# Side-chain recognition between a nanobody and an EthD domain-containing protein

The target, an EthD domain-containing protein: MAQVLIVYPSGPSFDLDYYLKKHMPLVSETWTSHGLLSWDVLTFQADAPYQVQATLYWESLEAFEKAAGQEGTAKIFADIPNYTTAQAVILKGKVVGKKSD

The starting binder, a nanobody (VHH): EVQLVESGGGLVKPGGSLRLSCAASGFTFIRYDMAWFRQAPGKEREFVSAIVFNVATFYADSVKGRFTISRDNAKNSLYLQMNSLRAEDTAVYYCAAIKSLKYLEPTVEDVDYWGQGTLVTVSS

Structure prediction before any mutation:
């Protein structure tokens, strides 16, 4: 199990409605058959250095890297200007601990 | 041995064009993200453009719409087409290879291998 975090810095405008209704469905459509399990999107309190985060839950980091290299991935990155000019940080992680219930 | 060898730099007038090439050897080219950086005299080395995951292209705001990055995995080569050149584009341009990208826009700290650089001079 792995997580890939896409974190957008504060400052530039961010069209959250487009992101949730257009961009993230495109991500699902493109990557669900390639090991993307689920995602969530959160916003931060005012004055935080970051404004939006998507967490992508993957079968593994290897699955993410393989999926990202597919031709269909280009559409995901080409869509970014439709919702923001912010330059995202990518954080790739393995889950090493978890508490359920 | 890893090598990145840039070529195509030179002197050009404002509004002109140049095409930079970077020949790569000594590593599995297709598995690396590739980028161009530049360093103007007296300034820090700065991001110009990247092609990540073999398919996604990113550009610094200062070059967007004028520069085009591409790669040819069969030839182990990276390219930068530079159009509508301006005096502020004068710099040494570096080919960079990145094994594990930490940011969509790469930083100097992400780079695993650097080329020697090729000088681009834009002068009226």
């Amino acid at each position: 199990m792995a997580q890939v975090l896409i974190v957008y810095p504060s400052g530039p405008s961010f069209d959250l409605d487009y992101y949730l209704k257009k961009h993230m469905p495109l991500v699902s459509e493109t990557w669900t058959s390639h090991g993307l399990l689920s995602w969530d999107v959160l916003t931060f309190q005012a004055d935080a250095p970051y404004q939006v985060q998507a967490t992508l839950y993957w079968e593994s980091l290897e699955a993410f890297e393989k999926a990202a290299g597919q031709e269909g991935t280009a559409k995901i990155f080409a869509d970014i200007p439709n919702y923001t000019t912010a330059q995202a940080v990518i954080l790739k992680g393995k889950v090493v601990g978890k508490k359920s219930d | 041995e890893v090598q990145l060898v840039e070529s195509g730099g030179g002197l050009v007038k404002p509004g002109g064009s140049l095409r930079l090439s970077c020949a790569a050897s000594g590593f599995t080219f297709i598995r690396y993200d590739m980028a161009w950086f530049r360093q103007a005299p007296g300034k820090e080395r700065e991001f110009v453009s990247a092609i990540v995951f073999n398919v996604a292209t990113f550009y610094a705001d200062s070059v967007k719409g004028r520069f085009t990055i591409s790669r040819d995995n069969a030839k182990n080569s990276l390219y930068l087409q530079m159009n509508s050149l301006r005096a502020e584009d004068t710099a040494v341009y570096y080919c960079a290879a990145i094994k594990s990208l930490k940011y969509l826009e790469p930083t100097v700290e992400d780079v695993d291998y650097w080329g020697q650089g090729t000088l681009v001079t834009v002068s009226s």

The target site combines helical residues, including Phe64, Ala68, Phe77 and Ile80, with a loop and strand running from Thr85 to Lys92. Numbering is sequential along each chain and follows no antibody scheme. Every edit lies in one of the binder's recognition loops, CDR1 to CDR3.

All structures and binding effects here are computed and still await experimental testing. Each variant is made from, and compared with, the baseline: the best design so far, initially the starting nanobody.

## 1. Tyrosine 103 to isoleucine

Tyr103 lies in CDR3, and its partners are unknown because the starting nanobody has no reliable pose. With this edit, predicted binding goes down. The variant also lacks a reliable pose, so contacts cannot explain the loss.

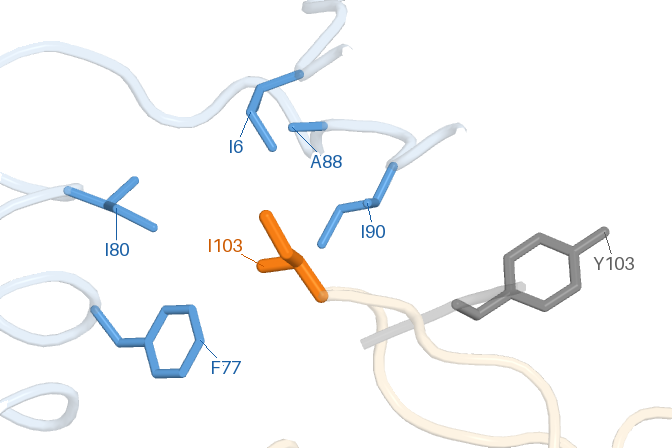
Tyrosine 103 (gray, overlaid on the new pose) to isoleucine (orange), with target residues including Phe77, Ala88 and Ile90 (blue). Dashes in these pictures mark polar contacts in a single prediction; only those that persist from model to model count as bonds in the text.

## 2. Tyrosine 103 to valine

The same tyrosine gives way to a smaller branched residue. This variant is predicted to bind the target worse. Its placement remains uncertain, but the two results together suggest that the ring or hydroxyl is useful. Tyr103 stays.

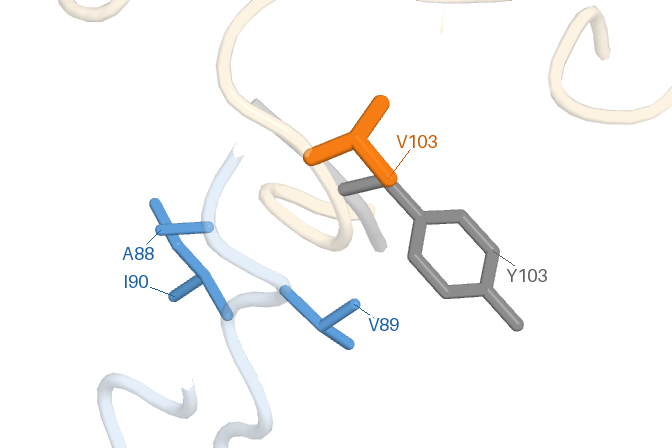
Tyrosine 103 to valine, with target Ala88, Val89 and Ile90.

## 3. Glutamate 105 to arginine

This edit reverses the charge of CDR3's Glu105, whose contacts are undefined. Upon the change, the complex is predicted to form more readily. A credible pose emerges, with Arg105 against target Gln87. Arginine's reach and hydrogen-bond donors may suit this polar loop. The variant becomes the baseline.

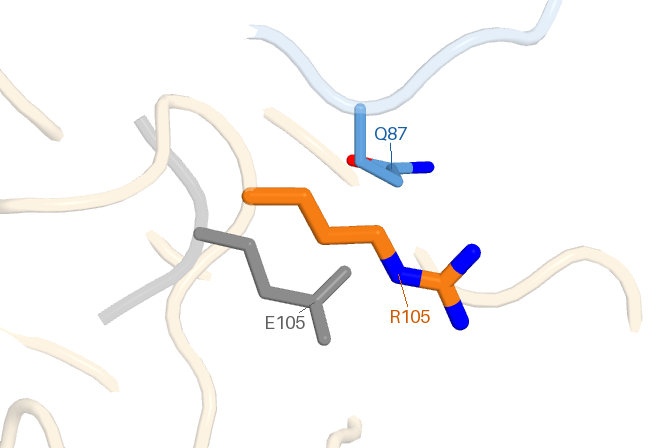
Glutamate 105 to arginine, with target Gln87.

## 4. Lysine 102 to glycine

Lys102 in CDR3 shares a backbone-to-backbone hydrogen bond with target Ile90. Removing its side chain greatly weakens predicted binding, and the pose becomes uncertain. Glycine can make the same bond in principle, but its flexibility probably makes the loop harder to hold in position. Lysine is retained.

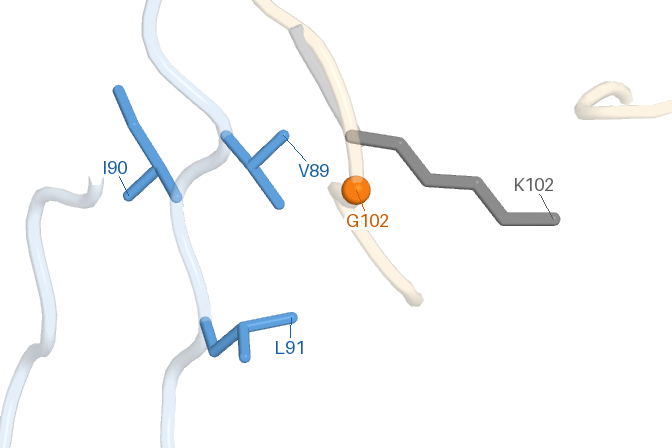
Lysine 102 to glycine, with target Val89, Ile90 and Leu91.

## 5. Phenylalanine 53 to leucine

Phe53 in CDR2 nestles among target Phe64, Ala68, Phe77 and Ile90. The leucine variant shows far poorer predicted binding and has no dependable pose. Although hydrophobic, leucine likely cannot replace a broad ring among these aromatic and aliphatic neighbours. Phe53 stays.

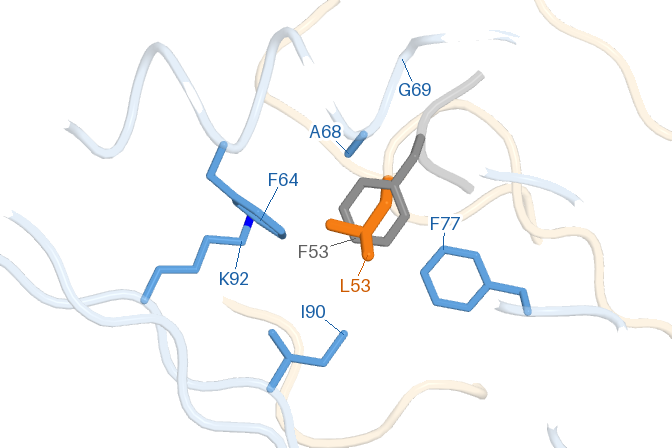
Phenylalanine 53 to leucine, with target residues including Phe64, Ala68, Phe77 and Ile90.

## 6. Asparagine 54 to isoleucine

Asn54 in CDR2 makes no lasting contact with the target. With isoleucine, predicted binding drops sharply and the binder cannot be placed reliably. Contacts do not explain this, though asparagine may support a turn that a branched residue resists. The edit is set aside.

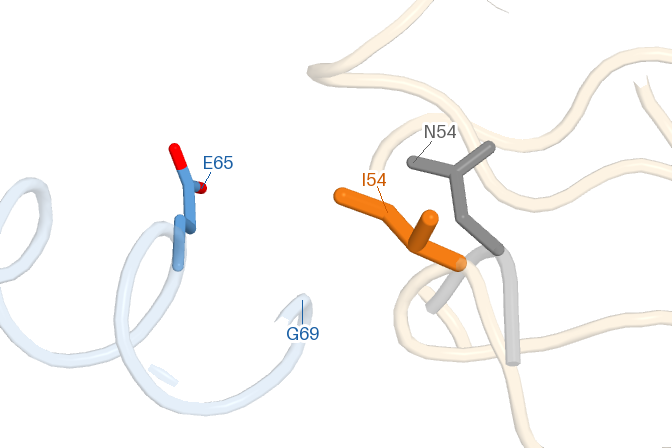
Asparagine 54 to isoleucine, with target Glu65 and Gly69.

## 7. Phenylalanine 58 to isoleucine

Phe58 in CDR2 rests against target Phe77. The isoleucine variant is expected to bind the target far better. Ile58 keeps that contact, and binder Val52 now reaches the same ring. Trimming the bulk may let the loop settle more closely while leaving enough length to touch Phe77. Ile58 joins Arg105 in the baseline.

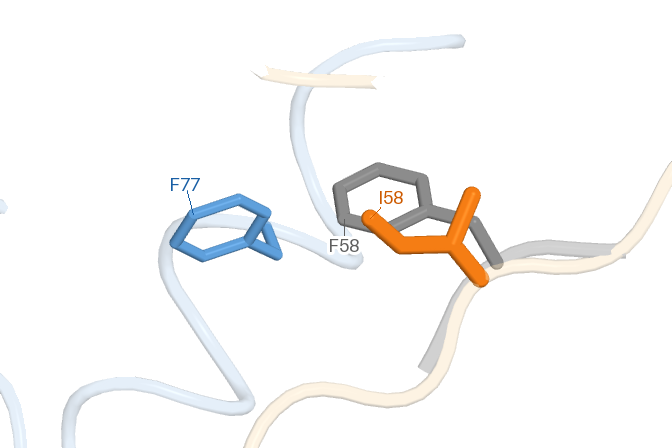
Phenylalanine 58 to isoleucine, with target Phe77.

## 8. Valine 52 to isoleucine

Val52 in CDR2, now touching target Phe77, gains one carbon. Upon this edit, the modelled complex forms less readily. Ile52 still meets Phe77, but binder Ile58 no longer does, suggesting that the two compete for room around the ring. Valine remains.

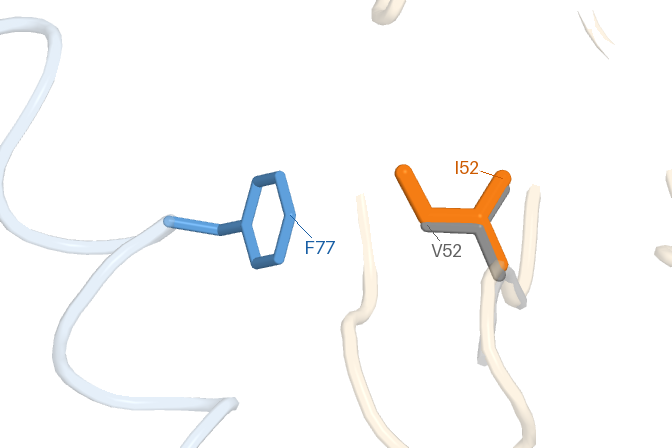
Valine 52 to isoleucine, with target Phe77.

## 9. Leucine 104 to phenylalanine

Leu104 in CDR3 contacts target Ile6, Phe77, Ala88 and Ile90, and its backbone hydrogen-bonds to that of Ala88. Phenylalanine weakens predicted binding, even though it keeps these interactions and adds target Tyr8 and Ile80. The contacts alone do not account for the loss; perhaps the ring fits only with strain. Leucine is kept.

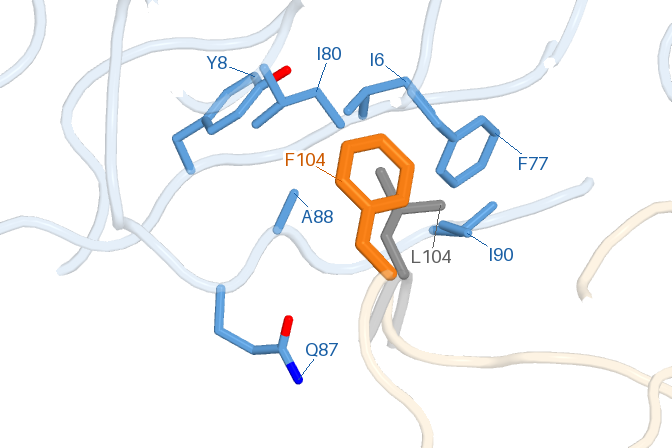
Leucine 104 to phenylalanine, with target residues including Ile6, Tyr8, Phe77, Ile80, Ala88 and Ile90.

## 10. Isoleucine 58 to valine

Binder Ile58, which leans on target Phe77, loses one carbon. The valine variant shows far poorer predicted binding, with no trustworthy pose. Valine may be too short where phenylalanine is too bulky, implying a narrow size preference. Ile58 stays.

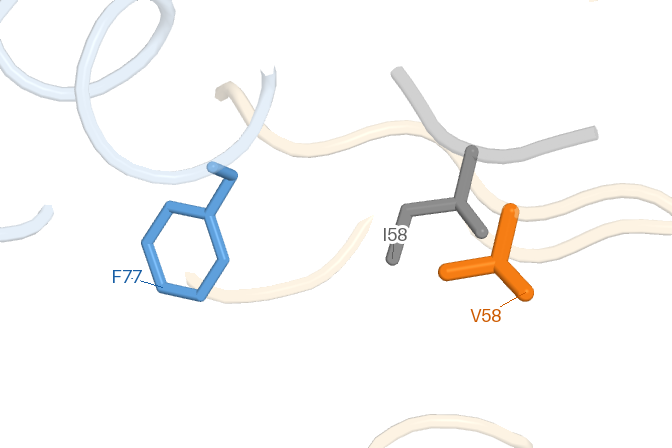
Isoleucine 58 to valine, with target Phe77.

## 11. Leucine 101 to phenylalanine

Leu101 in CDR3 only grazes target Ile90 and Lys92. With phenylalanine, predicted binding falls steeply and the pose is unresolved. A light contact need not mean spare room, and the ring may disturb the loop's approach to the target strand. The baseline is unchanged.

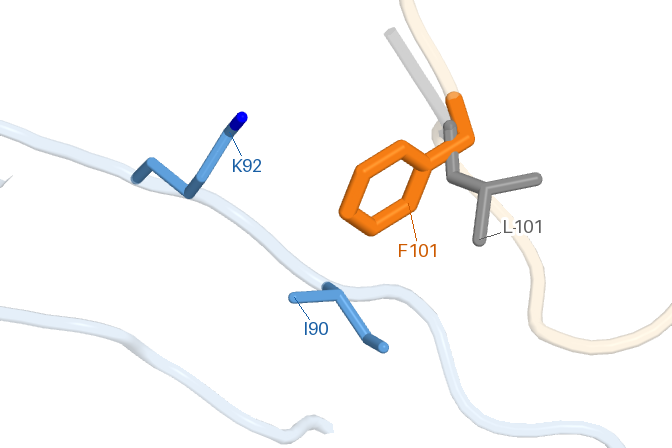
Leucine 101 to phenylalanine, with target Ile90 and Lys92.

## 12. Leucine 104 to alanine

Binder Leu104, lodged among target Ile6, Phe77, Ala88 and Ile90, is cut back to a methyl group. This variant is predicted to bind far worse and adopts no convincing pose. Alanine probably leaves the hydrophobic patch uncovered. Leucine, between alanine and phenylalanine in size, appears to fit better than either and remains.

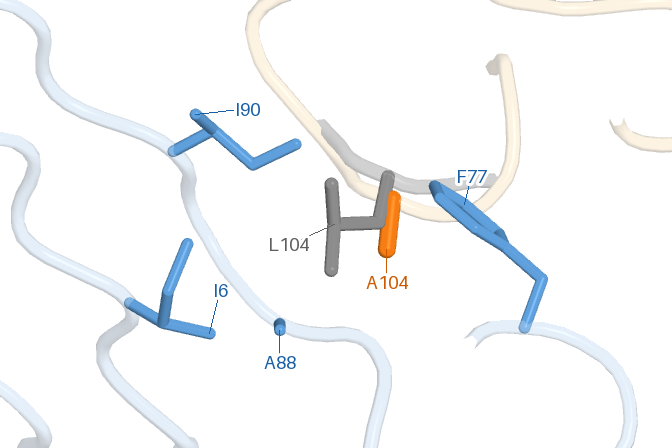
Leucine 104 to alanine, with target Ile6, Phe77, Ala88 and Ile90.

## 13. Valine 55 to threonine

Val55 in CDR2 lies against target Gly69, Gln70 and Thr73. Upon the change to threonine, the complex is predicted to form about as readily. Thr55 hydrogen-bonds to the backbone of target Gln70 and touches Glu71, while binder Leu101 settles onto target Ile90. The new interactions seem only to offset the lost packing, and the baseline keeps valine.

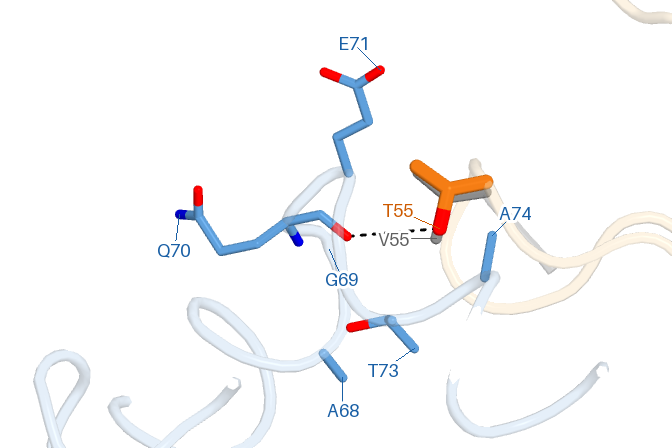
Valine 55 to threonine, with target residues including Gly69, Gln70, Glu71 and Thr73.

## 14. Isoleucine 30 to serine

Ile30 in CDR1 has no consistent partner on the target. Changing it to serine improves predicted binding. Ser30 has no such partner either, so contacts offer no explanation, although a small polar residue might suit the loop's shape or solvent exposure. The edit enters the baseline.

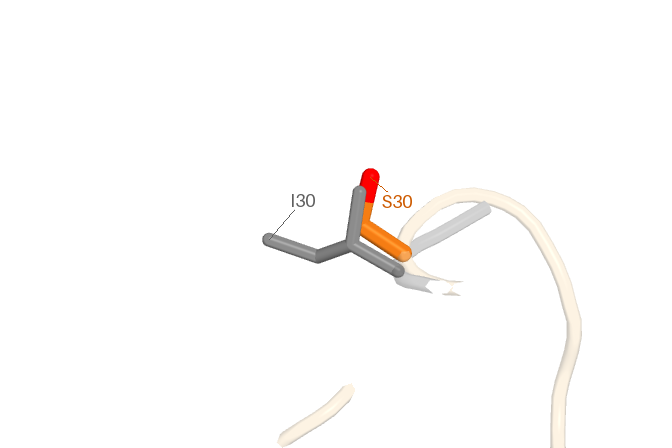
Isoleucine 30 to serine, with no target residue near enough to draw.

## 15. Serine 100 to lysine

Ser100 in CDR3 brushes target Lys92. The lysine variant shows far poorer predicted binding, and Lys100 holds no steady contact with the target. Repulsion from Lys92 is a plausible cause, as is added bulk within the loop. Serine stays.

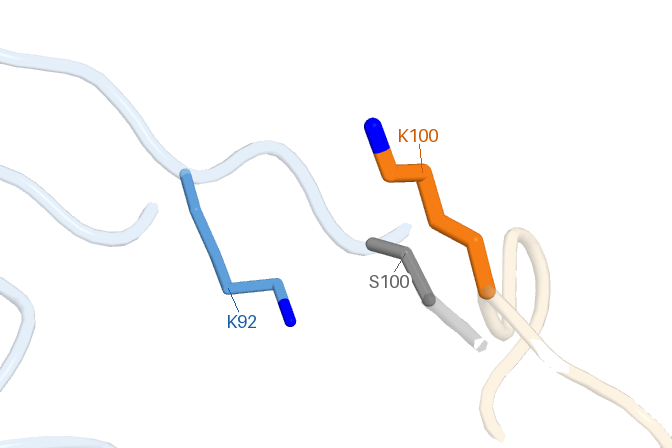
Serine 100 to lysine, with target Lys92.

## 16. Lysine 102 to tryptophan

Binder Lys102, whose backbone pairs with that of target Ile90, becomes a large aromatic residue. Predicted binding goes down markedly. Trp102 preserves the hydrogen bond and adds contact with target Leu91, which leaves the loss unexplained. Since glycine also fares badly, lysine's charge or slender shape may matter. The edit is not kept.

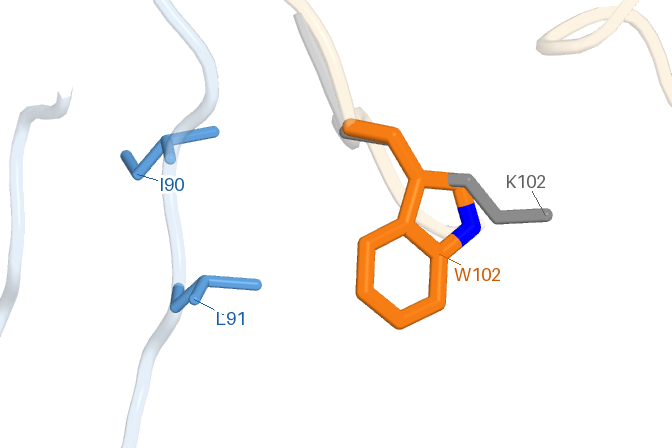
Lysine 102 to tryptophan, with target Ile90 and Leu91.

## The best design and what the target favors

The highest-ranked sequence: EVQLVESGGGLVKPGGSLRLSCAASGFTFSRYDMAWFRQAPGKEREFVSAIVFNVATIYADSVKGRFTISRDNAKNSLYLQMNSLRAEDTAVYYCAAIKSLKYLRPTVEDVDYWGQGTLVTVSS

It carries isoleucine 30 to serine, phenylalanine 58 to isoleucine and glutamate 105 to arginine. Its predicted binding is far better than that of the start, and its interface is modelled with moderate confidence.

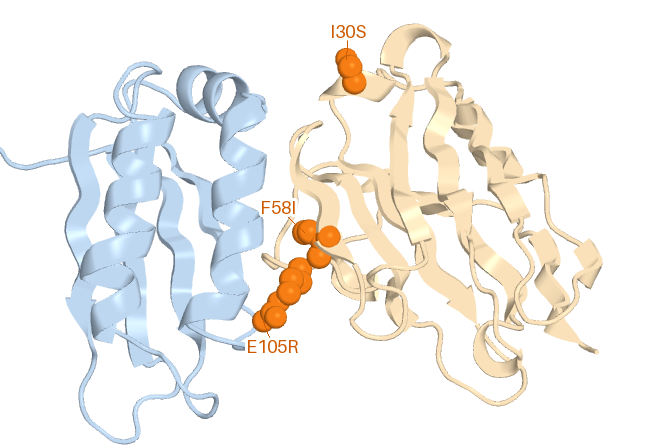
The final complex, with the target pale blue, the binder pale orange and the side chains that differ from the start as orange spheres.

In CDR2, the predictions favor a closely fitted hydrophobic cluster, with binder Val52, Phe53, Ala56 and Ile58 gathered around target Phe77. Position 53 prefers an aromatic ring, which also reaches target Phe64 and Ala68. Position 52 prefers valine and position 58 isoleucine, while position 55 accepts valine or threonine.

In CDR3, they favor backbone pairing of binder Lys102 and Leu104 with target Ile90 and Ala88, respectively, with a medium-sized aliphatic side chain at 104. Alongside, binder Leu101 meets target Ile90, and the ring of binder Tyr103 covers target Gln87 and Val89. Position 105 prefers arginine to glutamate: in the final model it hydrogen-bonds to the backbone of target Thr85 and, through its own backbone, to Gln87.

The predictions disfavor added bulk at binder positions 100 to 102, glycine at 102, alanine or phenylalanine at 104, and isoleucine in place of a small polar residue at 30 or 54. Against this target, they reward a well-matched side-chain size more than additional contacts.